Antibody substitutions against a GIY-YIG homing endonuclease

The target is a GIY-YIG homing endonuclease from Tribonema minus, or possibly one domain of it: MMLVYGLELECGKYYVGAAPLGSDVVRNHMTGHQCDWTRDYKPLRMMFEFSSDNPEERDYRTLRLCVLHGVENVRWDGFYMSIEKALGTTQEISREVLI

The starting antibody Fv, with its heavy and light chains each numbered sequentially, is: VH: QVQLVQSGAEVKKPGSSVKVSCKASGGSLNDFIISWVRQAPGQGLEWMGWIEPEFGVTNYAQKFQGRVIITADESSNTAYMELNSLKSEDTAVYYCAKIWDLTFTGGRFEVDFALDIWGQGTMVTVSS VL: DIVLTQTPLSLPVSLGDQASISCRSSQSLLDSFGITQFHWYLQKPGQSPKLLIYKVSDRASGVPDRFSGSGSGTDFTLKISRVEAEDLGVYFCSQSDLSRQFTFGAGTKLELK

All structures and binding effects described here are computed predictions, not measurements.

The first mutant changes the starting design, our initial reference, by heavy Gly56Arg. This CDR-H2 glycine only grazes target Arg45. The substitution is expected to hurt, and the complex can no longer be modelled reliably. A bulky positive side chain may be unwelcome beside a target arginine, or the loop may need glycine's flexibility.

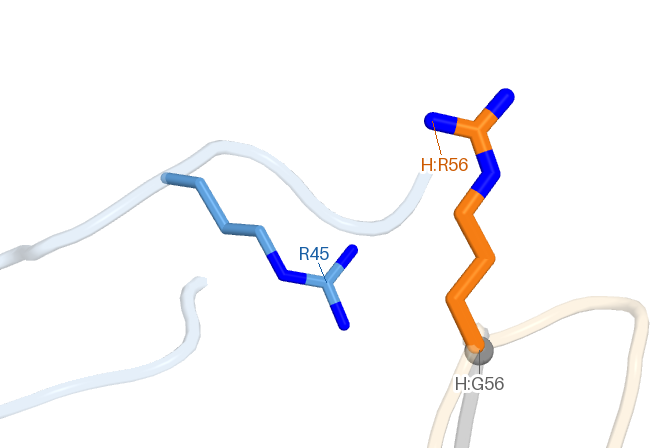
Heavy Gly56Arg near target Arg45, with the old side chain in gray, the new one in orange and target residues in blue. Dashes in these pictures mark polar contacts in a single prediction; the text counts only contacts that most of the models share.

The next mutant combines heavy Asp31Ser, Phe55Glu and Phe113Asp. The backbone of Asp31 hydrogen-bonds to target Arg64, and Phe113, in CDR-H3, rests on target Val67. Phe55, in CDR-H2, lies against target Phe48, Arg61, Arg64, Leu65 and Leu68, with a backbone hydrogen bond to Arg45. The combination is expected to hurt greatly and yields no dependable structure. Putting charges on greasy surfaces is a plausible cause, though the substitutions cannot be judged separately.

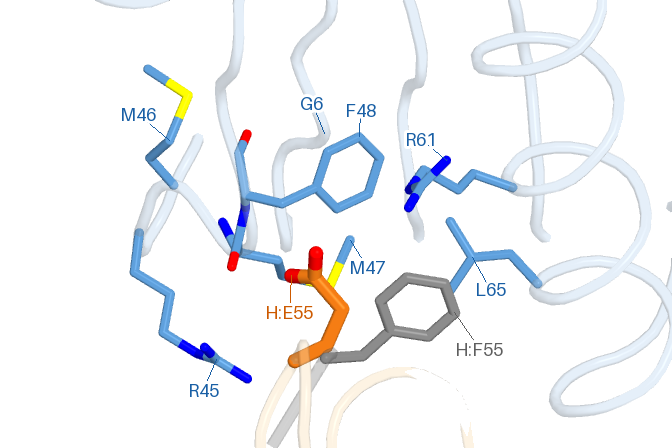
Heavy Phe55Glu overlaid on the reference pose, near target Arg45, Met47, Phe48, Arg61 and Leu65.

Heavy Phe55Glu and Phe113Asp now come with heavy Ile33Leu, at a CDR-H1 position that brushes target Arg64 and Leu68. This too is expected to hurt greatly, with the binding geometry unresolved. Suspicion falls on the shared pair of acidic substitutions, and little can be learned about Leu33.

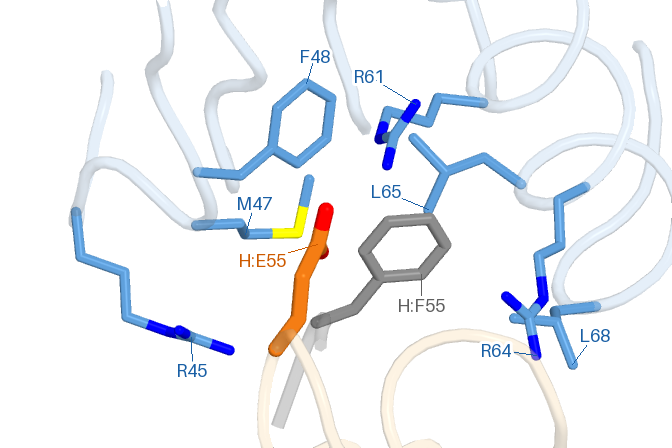
Heavy Phe55Glu overlaid on the reference pose, among target Phe48, Arg61, Arg64, Leu65 and Leu68.

Another mutant carries heavy Phe32Trp, Phe55Gln and Asp101Gln. Besides the Phe55 site, these touch two links to target Arg64: a backbone hydrogen bond from Phe32 and a salt bridge from Asp101 in CDR-H3. The set is expected to hurt, and no trustworthy pose emerges. Glutamine supplies neither a ring nor a negative charge, so both packing and charge pairing may suffer.

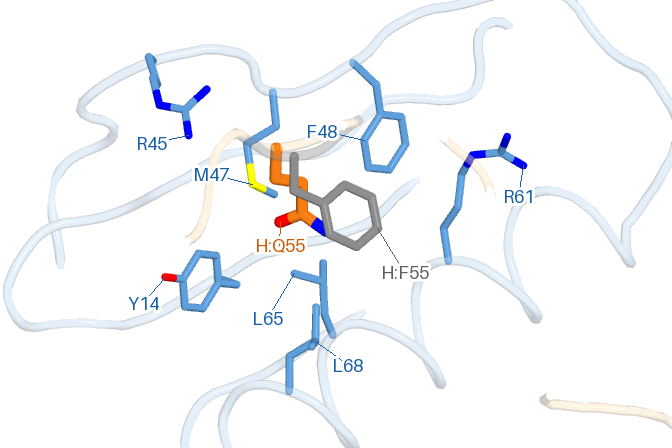
Heavy Phe55Gln overlaid on the reference pose, near target Met47, Phe48, Arg61, Leu65 and Leu68.

Heavy Phe55Thr alters only the ring that lies between target Phe48 and the helix bearing Leu65 and Leu68. On its own it is expected to hurt. The model leaves the new contacts uncertain, but a short, partly polar threonine probably cannot fill the space the ring occupied.

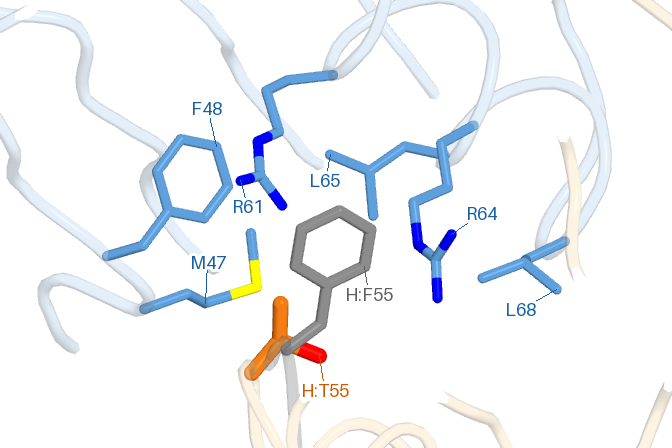
Heavy Phe55Thr with target Met47, Phe48, Arg61, Arg64, Leu65 and Leu68.

Heavy Glu52Pro is then combined with light Phe33Tyr and Ser99Gly. Heavy Glu52 packs against target Arg64 and Leu68 and forms a salt bridge with that arginine. Light Phe33 contacts target Val67 and Leu87, while light Ser99 hardly reaches Leu68. Together they are expected to help, and this mutant becomes the reference.

Pro52 keeps the Leu68 contact, Tyr33 keeps Leu87, and Gly99 makes no lasting contact. Heavy Val57 gains target Tyr14, while heavy Asp31 loses its bond to Arg64. The salt bridge from position 52 is thus dispensable in this combination. Proline might stiffen CDR-H2 usefully, but no single substitution can take the credit.

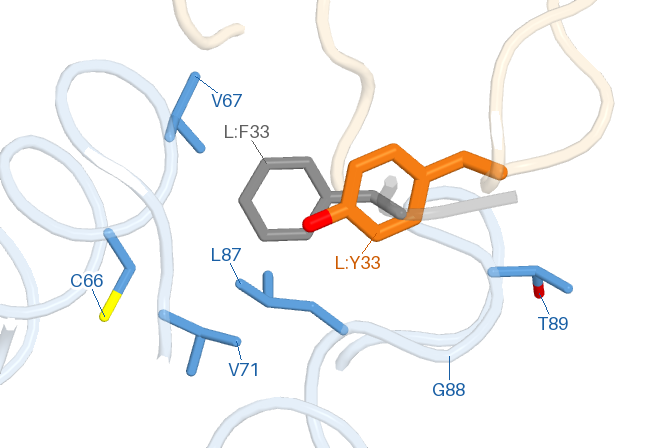
Light Phe33Tyr near target Cys66, Val67, Leu87 and Thr89.

On this reference, heavy Phe55Tyr adds a hydroxyl to the ring, whose neighbours now include target Met47. The substitution is expected to hurt. Tyr55 retains Met47, Leu65 and the backbone bond to Arg45, and gains a hydrogen bond to target His69, but loses Phe48, Arg61, Arg64 and Leu68. Heavy Pro52 and Glu54 also lose packing, although heavy Ile33, Phe104 and Phe109 gain some. Accommodating the hydroxyl seems to pull the ring from its seat, at a cost the new bond does not repay.

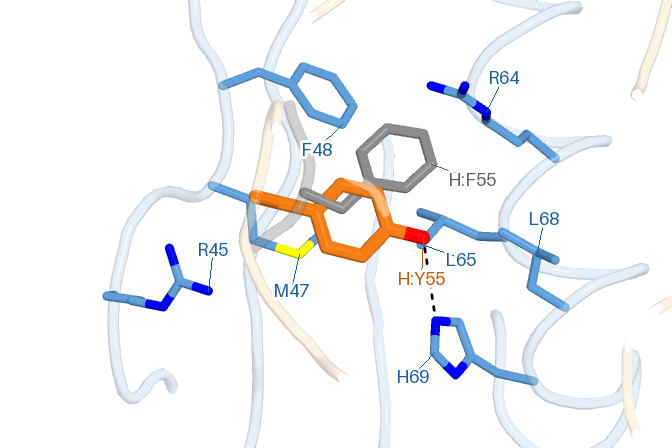
Heavy Phe55Tyr with target Arg45, Met47, Phe48, Leu65, Leu68 and His69.

Heavy Phe55Glu, this time alone, places an acid where the ring meets both hydrophobic residues and target Arg61 and Arg64. It is expected to hurt badly, leaving no credible model of the complex. Despite the arginines, this appears to be a nonpolar site, where a carboxylate would shed water with little in return.

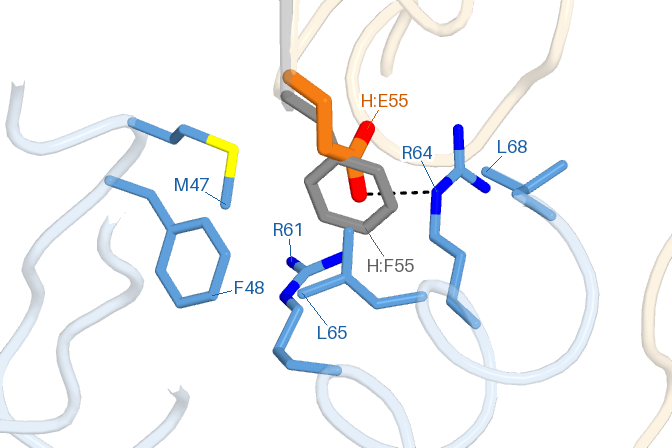
Heavy Phe55Glu with target Met47, Phe48, Arg61, Arg64, Leu65 and Leu68.

Heavy Arg108Lys changes a CDR-H3 residue that only skims target Glu92 and Ile93. The swap is expected to help and is carried into the new reference. Lys108 has no persistent contact with the target, and heavy Trp50 loses its packing against target Leu68. The contacts do not explain the gain.

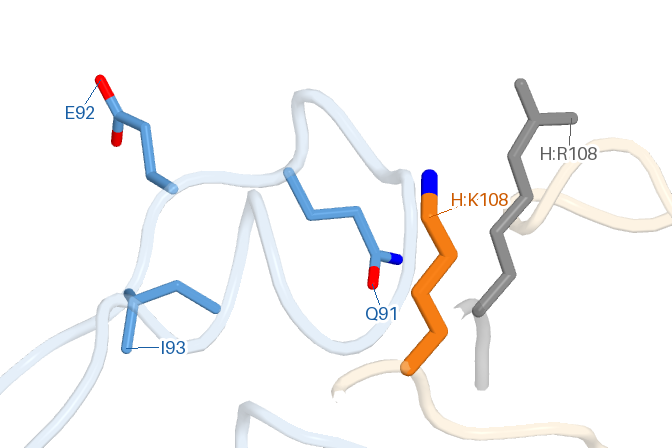
Heavy Arg108Lys near target Gln91, Glu92 and Ile93.

Heavy Leu102Asn replaces a CDR-H3 leucine that sits against target Tyr60, Leu63 and Arg64 and makes a backbone hydrogen bond to Tyr60. This is expected to hurt greatly, and the antibody cannot be placed with confidence. Asparagine is close to leucine in shape but polar, which suggests that this face of the helix needs a hydrophobic partner.

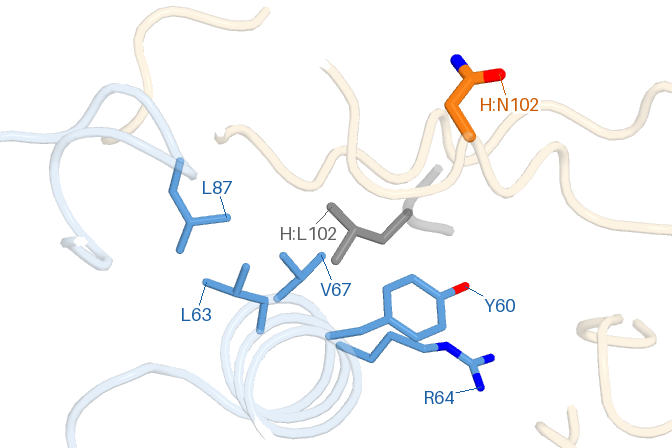
Heavy Leu102Asn overlaid on the reference pose, near target Tyr60, Leu63, Arg64 and Val67.

With heavy Asp101Ile, a hydrophobic residue takes the place of the aspartate paired with target Arg64. The substitution is expected to hurt severely. Ile101 packs against Arg64 and Leu68, and heavy Asp31 regains its backbone bond to Arg64, but the salt bridge is gone and heavy Phe109 loses target Met81. Extra packing seems a poor substitute for balancing the arginine's charge here.

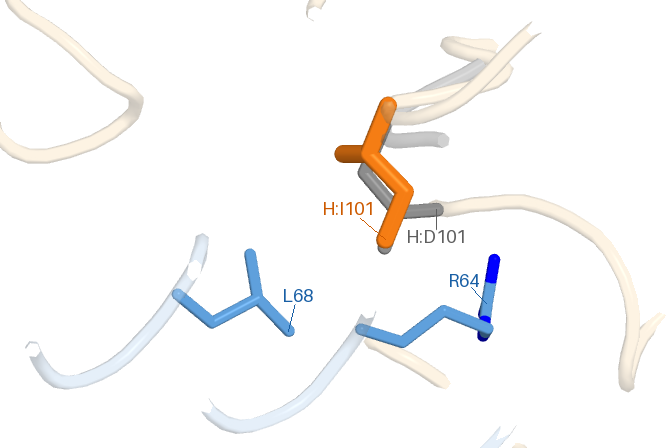
Heavy Asp101Ile with target Arg64 and Leu68.

The following mutant joins heavy Leu102Met, at the contact with target Tyr60, Leu63 and Arg64, to light Ser32Thr and Tyr33Gly in CDR-L1. The Ser32 backbone hydrogen-bonds to target Thr89, and Tyr33 lies on Leu87 and Thr89. The trio is expected to hurt.

The antibody shifts on the target. Met102 keeps Leu63 and Arg64 and reaches Val67 but leaves Tyr60, both light residues disengage, and heavy Asn30 loses a backbone bond to Arg64. Either the missing ring or methionine's different shape could be responsible.

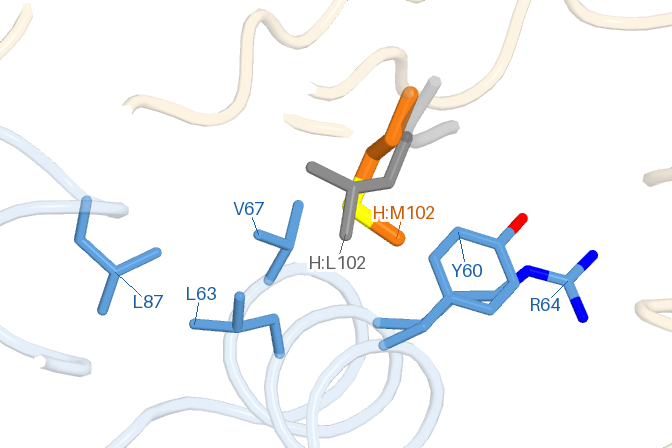
Heavy Leu102Met with target Tyr60, Leu63, Arg64, Val67 and Leu87.

Light Ser32Ala changes only the serine whose backbone bonds to target Thr89. It is expected to make little difference, and the reference stays. Ala32 has no stable contact, while light Tyr33 picks up target Ile93 and heavy Trp50 regains Leu68. The Thr89 bond may be minor, or these gains may offset its loss.

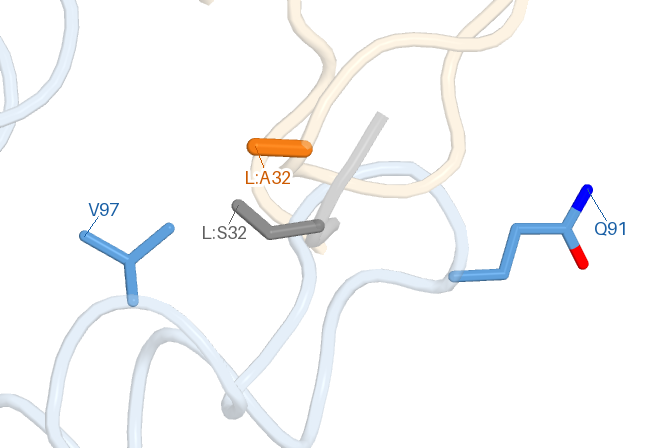
Light Ser32Ala near target Gln91 and Val97.

Heavy Ile33Val trims a carbon from a side chain that now packs against target Leu68. This is expected to help greatly, and the mutant becomes the reference. Val33 still touches Leu68, while heavy Trp50 gains target Leu68 and His69, and heavy Phe55 gains packing against Arg61. The smaller residue may give its aromatic neighbours room to settle onto the helix.

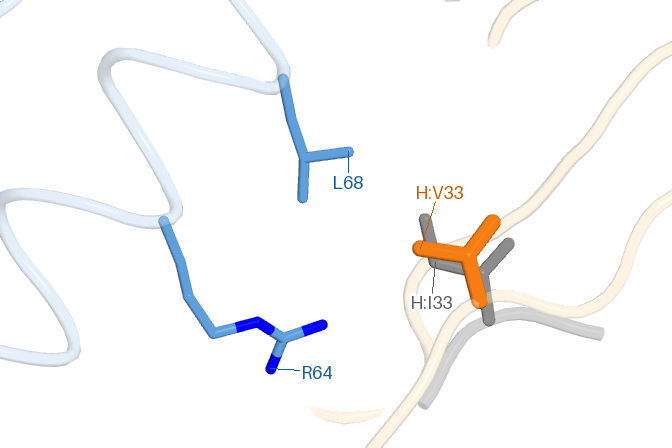
Heavy Ile33Val with target Arg64 and Leu68.

Heavy Phe32Ala, Glu54Ser and Phe55Ile come next. Phe32 is only marginally in contact with target Arg64. Glu54 packs against target Phe48 and Arg61 and forms salt bridges with Arg61 and Arg64, beside the Phe55 ring. The combination is expected to hurt greatly and gives no reliable arrangement. Losing the charge and the ring together is a likely cause, though their shares are unknown.

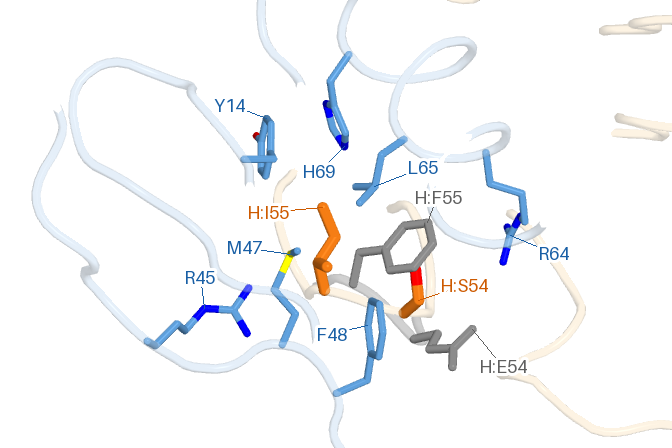
Heavy Phe55Ile and Glu54Ser overlaid on the reference pose, near target Arg45, Met47, Phe48, Arg64 and Leu65.

A further mutant has heavy Glu54Gly, Gly56His and Phe109Arg. Glu54 holds those salt bridges, Gly56 grazes target Arg45, and Phe109 covers target Tyr60 and Leu63. These changes are expected to hurt badly, with no well-defined complex. Removing an acid and adding an arginine could disfavor binding to an already positive surface, and hydrophobic cover is probably lost too.

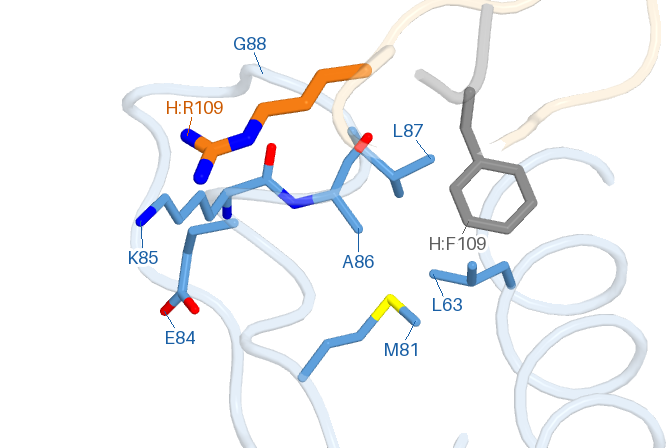
Heavy Phe109Arg overlaid on the reference pose, near target Leu63, Met81, Ala86 and Leu87.

Heavy Trp50Gly, Phe55Tyr and Phe113Trp alter the aromatics around target Leu68, which all three touch. Trp50 also meets target His69, Phe113 meets Val67, and Phe55 extends to Met47 and Phe48. The mutant is expected to hurt greatly, and its pose is uncertain. Phe55Tyr was unfavorable alone, and deleting one ring while enlarging another may spoil the fit further.

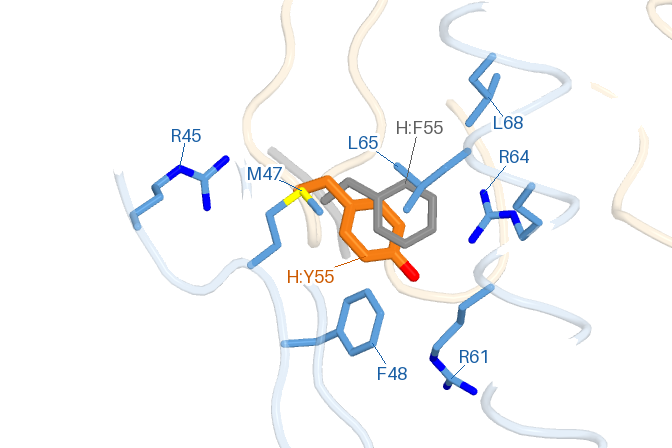
Heavy Phe55Tyr overlaid on the reference pose, among target Met47, Phe48, Arg61, Arg64, Leu65 and Leu68.

The best design overall carries heavy Ile33Val, Glu52Pro and Arg108Lys with light Phe33Tyr and Ser99Gly. It has a confidently modelled interface and is predicted to bind far better than the start.

Its sequence is: VH: QVQLVQSGAEVKKPGSSVKVSCKASGGSLNDFVISWVRQAPGQGLEWMGWIPPEFGVTNYAQKFQGRVIITADESSNTAYMELNSLKSEDTAVYYCAKIWDLTFTGGKFEVDFALDIWGQGTMVTVSS VL: DIVLTQTPLSLPVSLGDQASISCRSSQSLLDSYGITQFHWYLQKPGQSPKLLIYKVSDRASGVPDRFSGSGSGTDFTLKISRVEAEDLGVYFCSQSDLGRQFTFGAGTKLELK

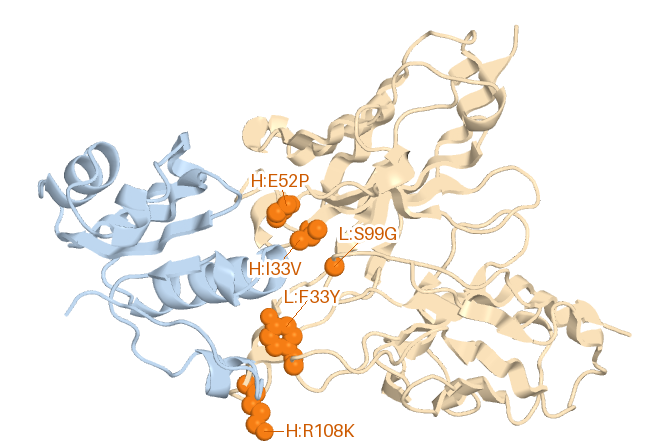
The final complex, with the target in pale blue, the antibody in pale orange and side chains that differ from the start as orange spheres.

The predictions favor a binder that covers the target helix from Tyr60 to His69 with well-fitted nonpolar side chains. Heavy position 55 wants phenylalanine, bridging that helix and target Met47 and Phe48; threonine, glutamate and even tyrosine fare worse. Heavy 102 favors leucine against Tyr60 and Leu63, and heavy 33 favors valine over isoleucine at Leu68. Heavy Trp50, Phe109 and Phe113 and light Tyr33 complete the aromatic cover, though they were changed only in combinations.

The predictions also favor acids facing the target's arginines: heavy Asp101 for Arg64 and, on less direct evidence, heavy Glu54 for Arg61 and Arg64. They argue against polar or charged groups at the hydrophobic contacts, against trading the Asp101 salt bridge for packing, and against a bulky residue in place of heavy Gly56. Peripheral positions such as heavy 108 and light 32 appear to leave room for modest changes.